# Fitting a helical minibinder to an HPt domain

The site on this HPt domain-containing protein from Bacteroidia poses a problem of mixed chemistry. Its helices present valine, isoleucine, methionine and leucine side chains close to glutamates, a lysine, a histidine and serines. A binder has to cover nonpolar surface without stranding the polar groups beside it.

Target sequence: MAYTDLNYLRNVTGGESEIIREMIELFISQIPEFSENMNNFLAEKKFLELGKEAHKAKSSVLVVGMEQLAKDLKTLQLLTLDGKGEETYADYVKEFDKQCNAAVDELKLELEKL

Starting binder, a minibinder of 89 residues: NERERRRERRRETLKRLIELAEDLIDDGGNLDLAEKLLRIIGRLIKELEEEVEEEEEEEEEEEEELEEEFFSFAREYPSLLDMFRERQQ

In silico complex, binder last:
């Protein structure tokens, strides 16, 4: 799997497939909302709200092992709190969408193997 | 036994899920995820309790079957039954 790493999830769930399935399905269901919110906040220049959404999404992507994306989301959050680096926010949101769409595709295949 | 080992593994899983939910609540950012975890935890606890109750019922049925077999055998040997009663007093 190129974008996700399920080792943490397998450990915290004791390897129980039903629980793993539920956690993956929850992640997949959250991504459209995160994406819509981040893109709307960016377009409306609601940058503090964008940072709060990034913080929320960080927790979810960590569950499926997306560690570098989680670090990027933390960086975005801190930038919005400082009011700095506004020119980079769009790139952060675009990368979030790209990686999470790819992760959803990977995880849907993993669900079939459960 | 194997049933008890499975229940112990389930209890360990519950501890880990509870710790994750507590971390999410303390962090405060993703309370929706924390709420979903708490619902999963509650369901797993209920399933564990139901498994224990079912095992207790199975054990009671086995004891009743053994008693019926003994008394069926003892009806053919009344003197053995009398001896057994005397020794239990």
């Amino acid at each position: 799997m190129a974008y996700t790493d399920l080792n943490y999830l397998r450990n915290v769930t004791g390897g129980e497939s039903e629980i793993i399935r539920e956690m993956i399905e929850l992640f997949i269901s959250q991504i459209p909302e995160f994406s819509e919110n981040m893109n709307n906040f960016l377009a409306e220049k609601k940058f503090l709200e964008l940072g709060k959404e990034a913080h929320k999404a960080k927790s979810s992507v960590l569950v499926v092992g997306m560690e570098q994306l989680a670090k990027d989301l933390k960086t975005l959050q801190l930038l919005t709190l400082d009011g700095k680096g506004e020119e980079t926010y769009a790139d952060y949101v675009k990368e979030f969408d790209k990686q999470c769409n790819a992760a959803v595709d990977e995880l849907k295949l993993e669900l079939e193997k459960l | 036994n194997e049933r008890e080992r499975r229940r112990e593994r389930r209890r360990e899983t519950l501890k880990r899920l509870i710790e994750l939910a507590e971390d999410l609540i303390d962090d405060g950012g993703n309370l929706d995820l924390a709420e979903k975890l708490l619902r999963i935890i509650g369901r797993l606890i209920k399933e564990l309790e139901e498994e224990v109750e079912e095992e207790e019922e199975e054990e009671e049925e086995e004891e009743e079957e053994l008693e019926e077999e003994f008394f069926s055998f003892a009806r053919e040997y009344p003197s053995l039954l009398d001896m057994f009663r005397e020794r239990q007093q």

All structures and binding effects described here are computed, so however plausible they look, they remain unmeasured predictions.

The binder meets the target through helix 1, helix 2 and the loop between them. Each mutant is made from the current lead, the best design so far, and compared with it. Substitutions are always in the binder, and target residues are identified as such.

## Helix 3 and the contact at target Val12

Glu63Ser is predicted to bind more tightly than the starting design, and it becomes the current lead. Position 63 lies in helix 3, where neither side chain touches the target steadily. New contacts appear elsewhere: binder Leu17 packs against target Val12, binder Ile40 against target Ile19, and binder Lys36 forms a salt bridge with target Glu22. Removing a charge from a glutamate-rich stretch may change how the helices settle, but any such effect is indirect.

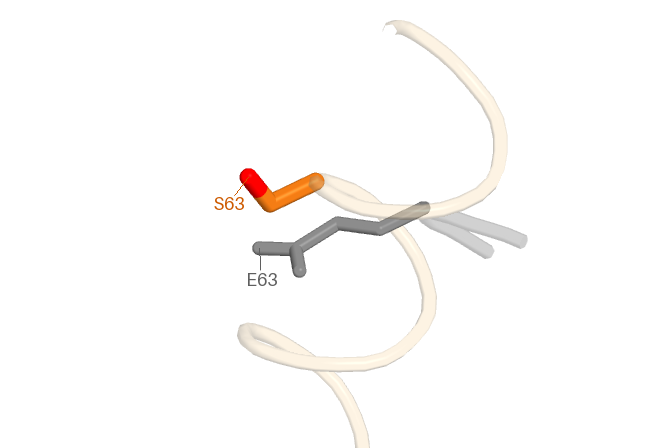
Glu63Ser, with no target residue near enough to draw; in the close-ups, old side chains are gray, new ones orange and target residues blue. In every panel, a dashed line is a polar contact in that particular model; the discussion ignores those that don't recur across predictions.

For Arg16Asn, the prediction is no real change from the current lead, which stays in place. In helix 1, the arginine lies against target Val12 and hydrogen-bonds to the backbone of target Asn11. The shorter asparagine keeps only the Val12 contact, and binder Leu17 also loses touch with that valine. The hydrogen bond seems to be worth little, perhaps because water can serve the same backbone group.

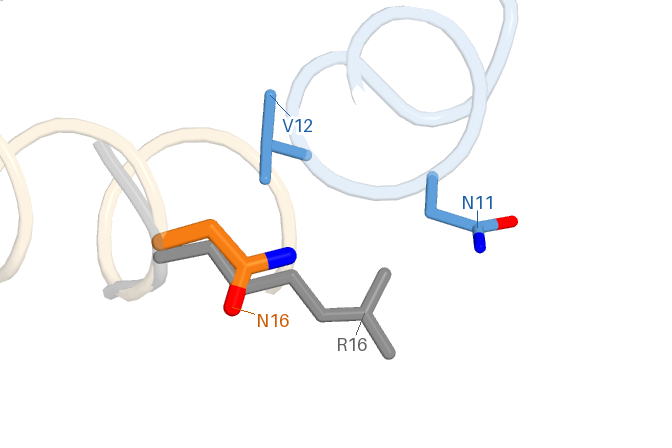
Arg16Asn beside target Asn11 and Val12.

## The face formed by helices 1 and 2

The mutant combining Leu24Ala, Leu33Gln and Arg43Ser is expected to underperform the current lead, and it is dropped. Alanine gives up the faint contact of Leu24, in helix 1, with target Ser59. In helix 2, Gln33 still meets target Leu26 but loses Ser59, and Ser43 cannot replace the arginine's salt bridge to target Glu22. Binder Asn30 trades packing on target Ser59 for a hydrogen bond, while binder Arg16 bonds to target Asn11 and binder Leu20 reaches target Val63. These gains apparently fail to repay the lost nonpolar surface and charge pairing, though no single substitution can be blamed.

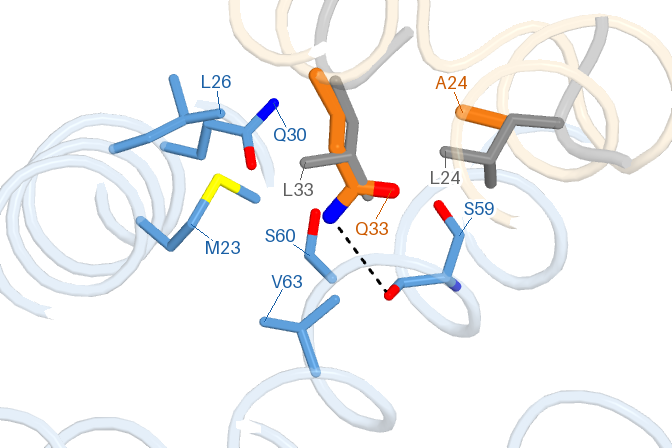
Leu33Gln and Leu24Ala with target Met23, Leu26, Gln30, Ser59, Ser60 and Val63.

With Leu44Ser, the modelled interaction is strongly disfavoured, so leucine stays. This helix 2 residue packs against target Ile19, whereas the small, polar serine makes no steady contact. The salt bridge between binder Arg10 and target Glu16 also disappears. A reasonable inference is that Ile19 needs nonpolar cover, although the leucine may support the binder's own fold as well.

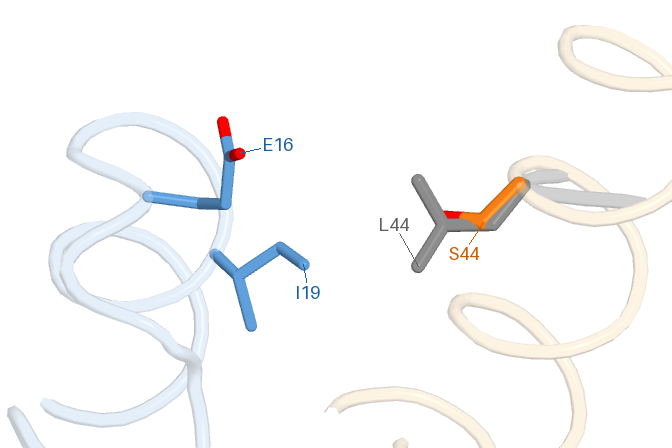
Leu44Ser near target Glu16 and Ile19.

Leu20Tyr is probably indistinguishable from the current lead in predicted binding, and it is not kept. From helix 1, the leucine only grazes target Tyr8 and Val12. The larger ring rests against both, and binder Leu33 gains contact with target Val63. There is evidently room for an aromatic group, but the extra contact may be offset by the cost of accommodating it.

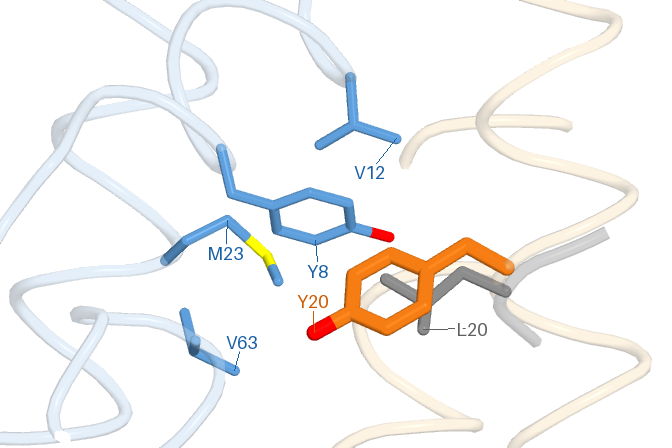
Leu20Tyr with target Tyr8, Val12, Met23 and Val63.

## Position 16 and sites away from the interface

For Arg16Asn, Ser72Glu and Pro78Ala together, computed binding improves on the current lead, and all three are carried forward. Asn16 again keeps target Val12 and gives up the backbone bond to target Asn11. Binder Leu17 loses Val12, and binder Arg10 loses its salt bridge to target Glu16. Positions 72 and 78, in helix 3, have no steady target contact before or after.

These contacts do not explain the gain. Since Arg16Asn alone is predicted to be neutral, the helix 3 substitutions probably contribute. Alanine and glutamate generally suit a helix better than proline and serine, but neither substitution is tested separately.

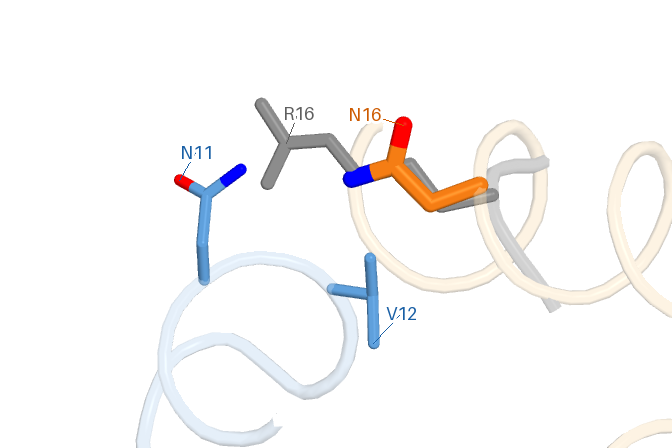
Arg16Asn in the combined mutant, next to target Asn11 and Val12.

The Val52Ile mutant's predicted binding falls far short of the current lead's, and valine is retained. Neither residue at this helix 2 position contacts the target steadily, so the interface offers no explanation. The extra carbon might disturb packing within the binder. A conservative substitution away from the target is not automatically safe.

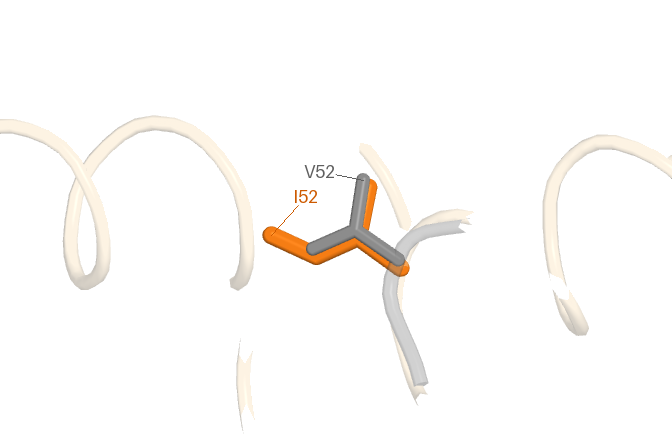
Val52Ile, with no target residue close enough to show.

## The acidic end of helix 1

Under Asp23Glu, the interaction is expected to be essentially unaffected, and the lead stands. The substitution lengthens the side chain while keeping its negative charge. Neither form has a steady partner on the target, which is consistent with the lack of effect.

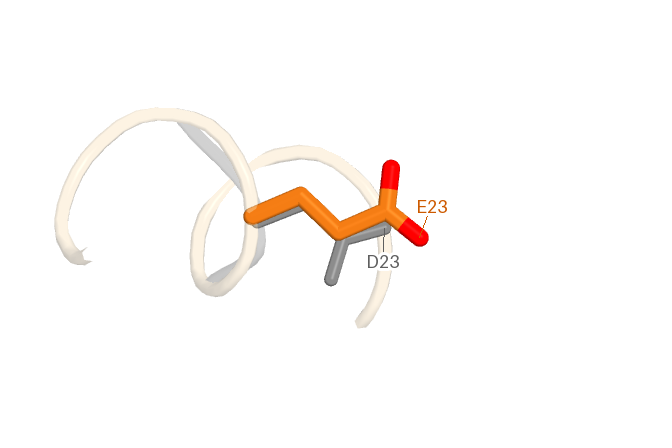
Asp23Glu, with no target residue within drawing range.

Asp27Glu is predicted to bind about as tightly as the current lead, and it is not adopted. The aspartate hydrogen-bonds to target His55, while the longer glutamate packs against that histidine instead. Either acid appears acceptable here, which suggests that the exact hydrogen-bond geometry is not critical.

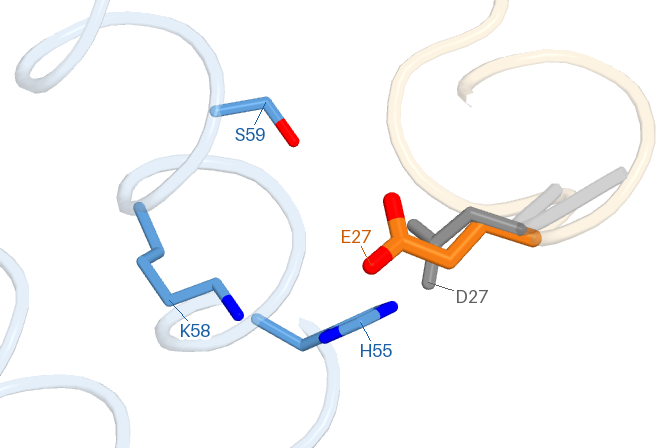
Asp27Glu with target His55, Lys58 and Ser59.

## Helix 2 along target Ile19, Glu22 and Met23

Arg43His brings a large regression in computed binding, so arginine remains. Its long, positively charged side chain forms a salt bridge with target Glu22. Histidine is shorter and mostly uncharged at neutral pH, and it makes no steady contact. This single substitution suggests that reach and charge matter at position 43, in agreement with the earlier mutant containing Ser43.

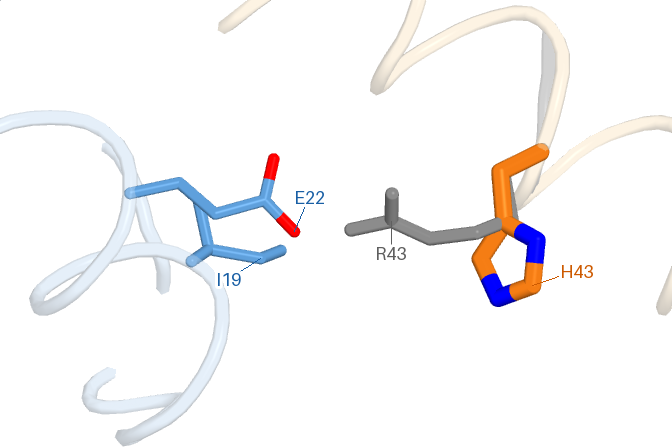
Arg43His facing target Ile19 and Glu22.

The Ile40Tyr mutant is predicted to underperform the current lead by a wide margin, and it is discarded. Both side chains pack against target Ile19, but the surrounding charge pairs shift. Binder Lys36 loses its salt bridge to target Glu22, and binder Arg43 gains one to target Glu18. The bulky ring and its hydroxyl may fit poorly where a compact, nonpolar residue sat. Keeping a contact does not guarantee keeping its quality.

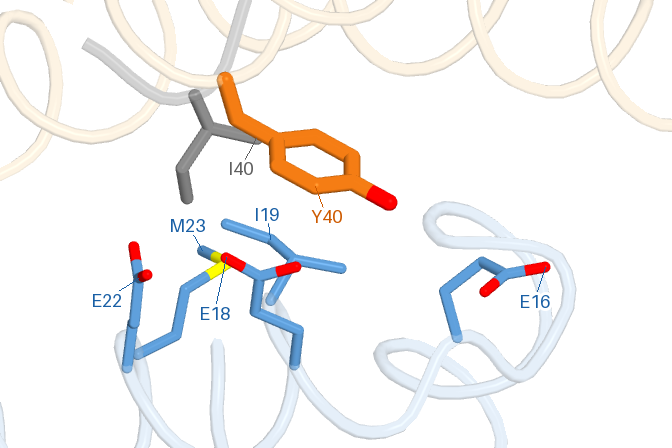
Ile40Tyr among target Glu16, Glu18, Ile19, Glu22 and Met23.

With Leu20Tyr, Leu37Asp and Arg43Leu combined, predicted binding is heavily disfavoured, and none is kept. The mutant yields no reliable bound arrangement, so only the old contacts can be read. Leu20 brushes target Tyr8, Leu37 packs against target Met23, and Arg43 pairs with target Glu22. Tyr20 is tolerated alone in an earlier lead, so suspicion falls on the other two. Asp37 would put a charge against methionine, and Leu43 cannot form a salt bridge, but their effects are not separated.

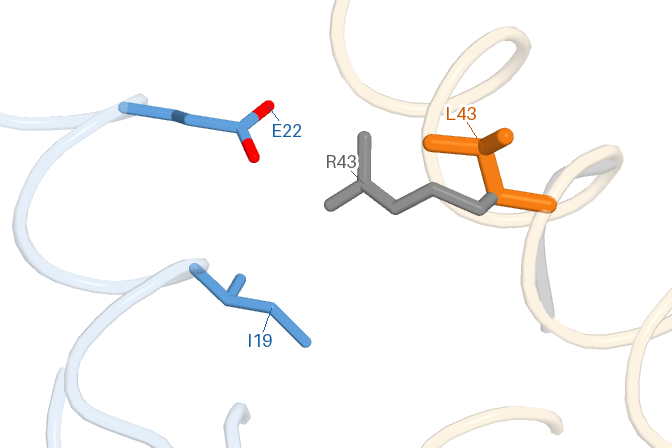
Arg43Leu near target Ile19 and Glu22, with the mutant laid onto the earlier design's pose.

Lys36Leu is predicted to bind more tightly than the current lead, and it takes over that role. The lysine lies against target Glu22 and Leu26 and forms a salt bridge with the glutamate. Leucine gives up the bridge, keeps both packing contacts and adds target Met23, while binder Leu33 loses contact with target Ser59. Nonpolar cover over Met23 and Leu26 seems to be worth more than this charge pair, perhaps because binder Arg43 still partners Glu22. Salt bridges to the same residue can differ greatly in value.

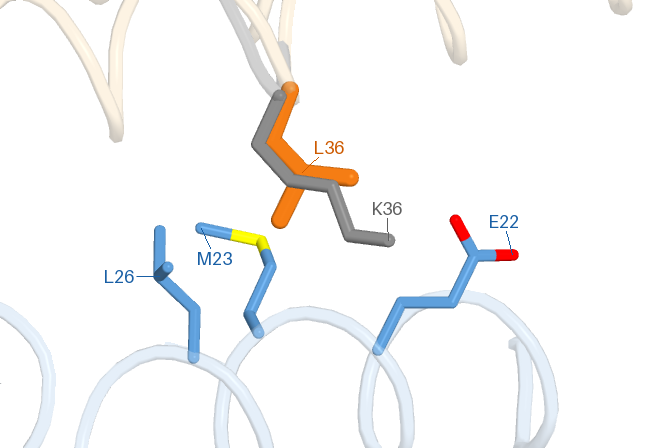
Lys36Leu against target Glu22, Met23 and Leu26.

## Around target Ser59, and along helix 3

For Leu24Lys, the modelled result is a regression from the current lead, so leucine stays. The lysine packs against target Ser59, which the leucine scarcely reaches, and the added contact does not explain the decline. Leucine's branched, nonpolar shape may help organize this end of helix 1, and a positive charge may be unwelcome near the target's lysines.

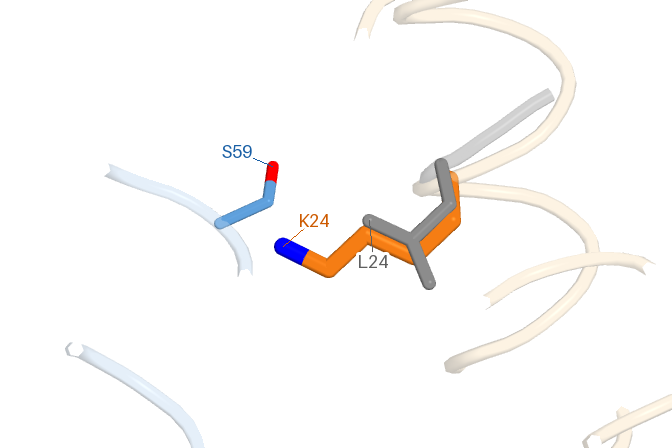
Leu24Lys beside target Ser59.

The Glu67Tyr mutant's expected binding parallels that of the current lead, which is retained. Neither the acid nor the aromatic ring touches the target steadily from this helix 3 position. Unlike Glu63Ser, this removal of a negative charge has no evident benefit.

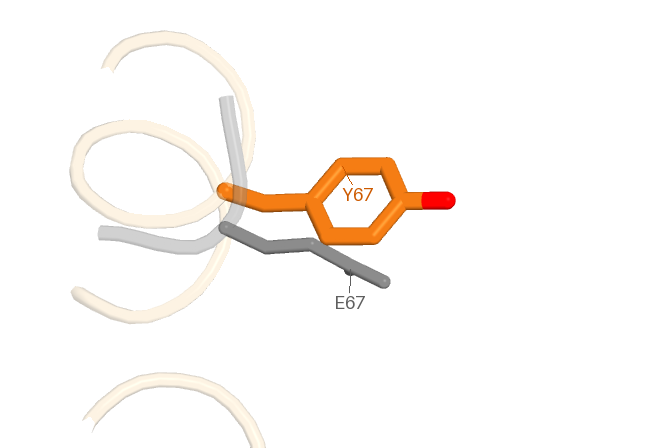
Glu67Tyr, with no target residue near enough to appear.

Under Arg85Ile, the computed interaction is likewise largely unaffected, and the substitution is left out. It exchanges a charged side chain for a nonpolar one late in helix 3, where neither has a steady target contact to gain or lose.

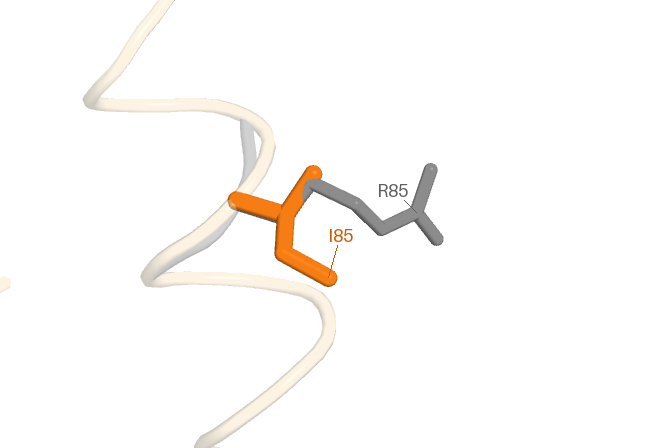
Arg85Ile, with no target residue in drawing range.

Leu24Met, Asn30Gln and Ile40Thr together are predicted to bind far more loosely than the current lead, and they are rejected. Met24 makes fuller contact with target Ser59. In the loop, Gln30 preserves the asparagine's hydrogen bonds to target Gln30 and Ser60 and its packing on target Lys56, and adds Ser59. Thr40 still touches target Ile19. These contacts do not account for the loss. Threonine may cover Ile19 less well than isoleucine, or the longer side chains may strain the loop region, but this mutant cannot distinguish those possibilities.

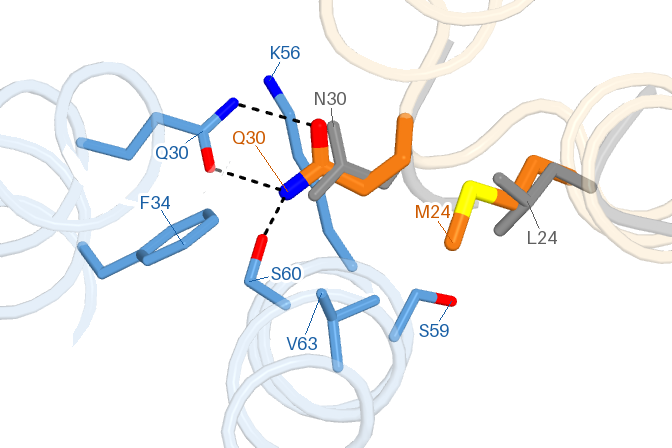
Asn30Gln and Leu24Met with target Gln30, Phe34, Lys56, Ser59, Ser60 and Val63.

## The resulting complex

The best design overall carries Arg16Asn, Lys36Leu, Glu63Ser, Ser72Glu and Pro78Ala. It is predicted to bind far better than the starting binder, and its interface is modelled with confidence.

Final sequence: NERERRRERRRETLKNLIELAEDLIDDGGNLDLAELLLRIIGRLIKELEEEVEEEEEEEEEESEELEEEFFEFAREYASLLDMFRERQQ

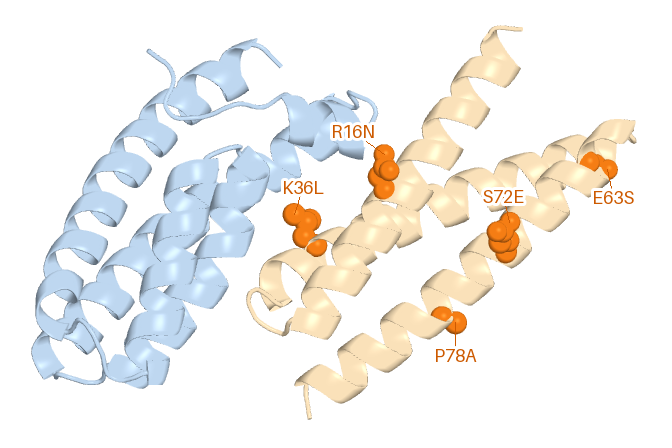
The whole final complex, with the target pale blue, the binder pale orange and the side chains that differ from the start as orange spheres.

## What this target wants from a binder

The predictions favor a nonpolar stripe along binder helix 2. Leu33, Leu36 and Leu37 cover target Leu26 and Met23, and Ile40 meets target Ile19. Leu44 is also worth keeping, although it has no steady target contact in the final model. Beside this stripe, they favor a long, positive side chain at position 43, where arginine pairs with target Glu22.

Polar contacts complete the modelled interface. Binder Asn30 hydrogen-bonds to target Gln30 and Ser60, and binder Thr13 rests on target Thr13 and bonds to the backbone of target Gly14, though neither is varied alone. Either acid serves at position 27 opposite target His55, and asparagine suffices at position 16 against target Val12.

The predictions argue against serine at 44, tyrosine at 40, histidine at 43, lysine at 24 and isoleucine at 52. They also caution against putting polar or charged groups into the nonpolar stripe, and against taking extra contacts as a sign that predicted binding will improve. Away from the target, they favor Ser63 and the Glu72 and Ala78 combination, possibly because these help the binder hold its shape.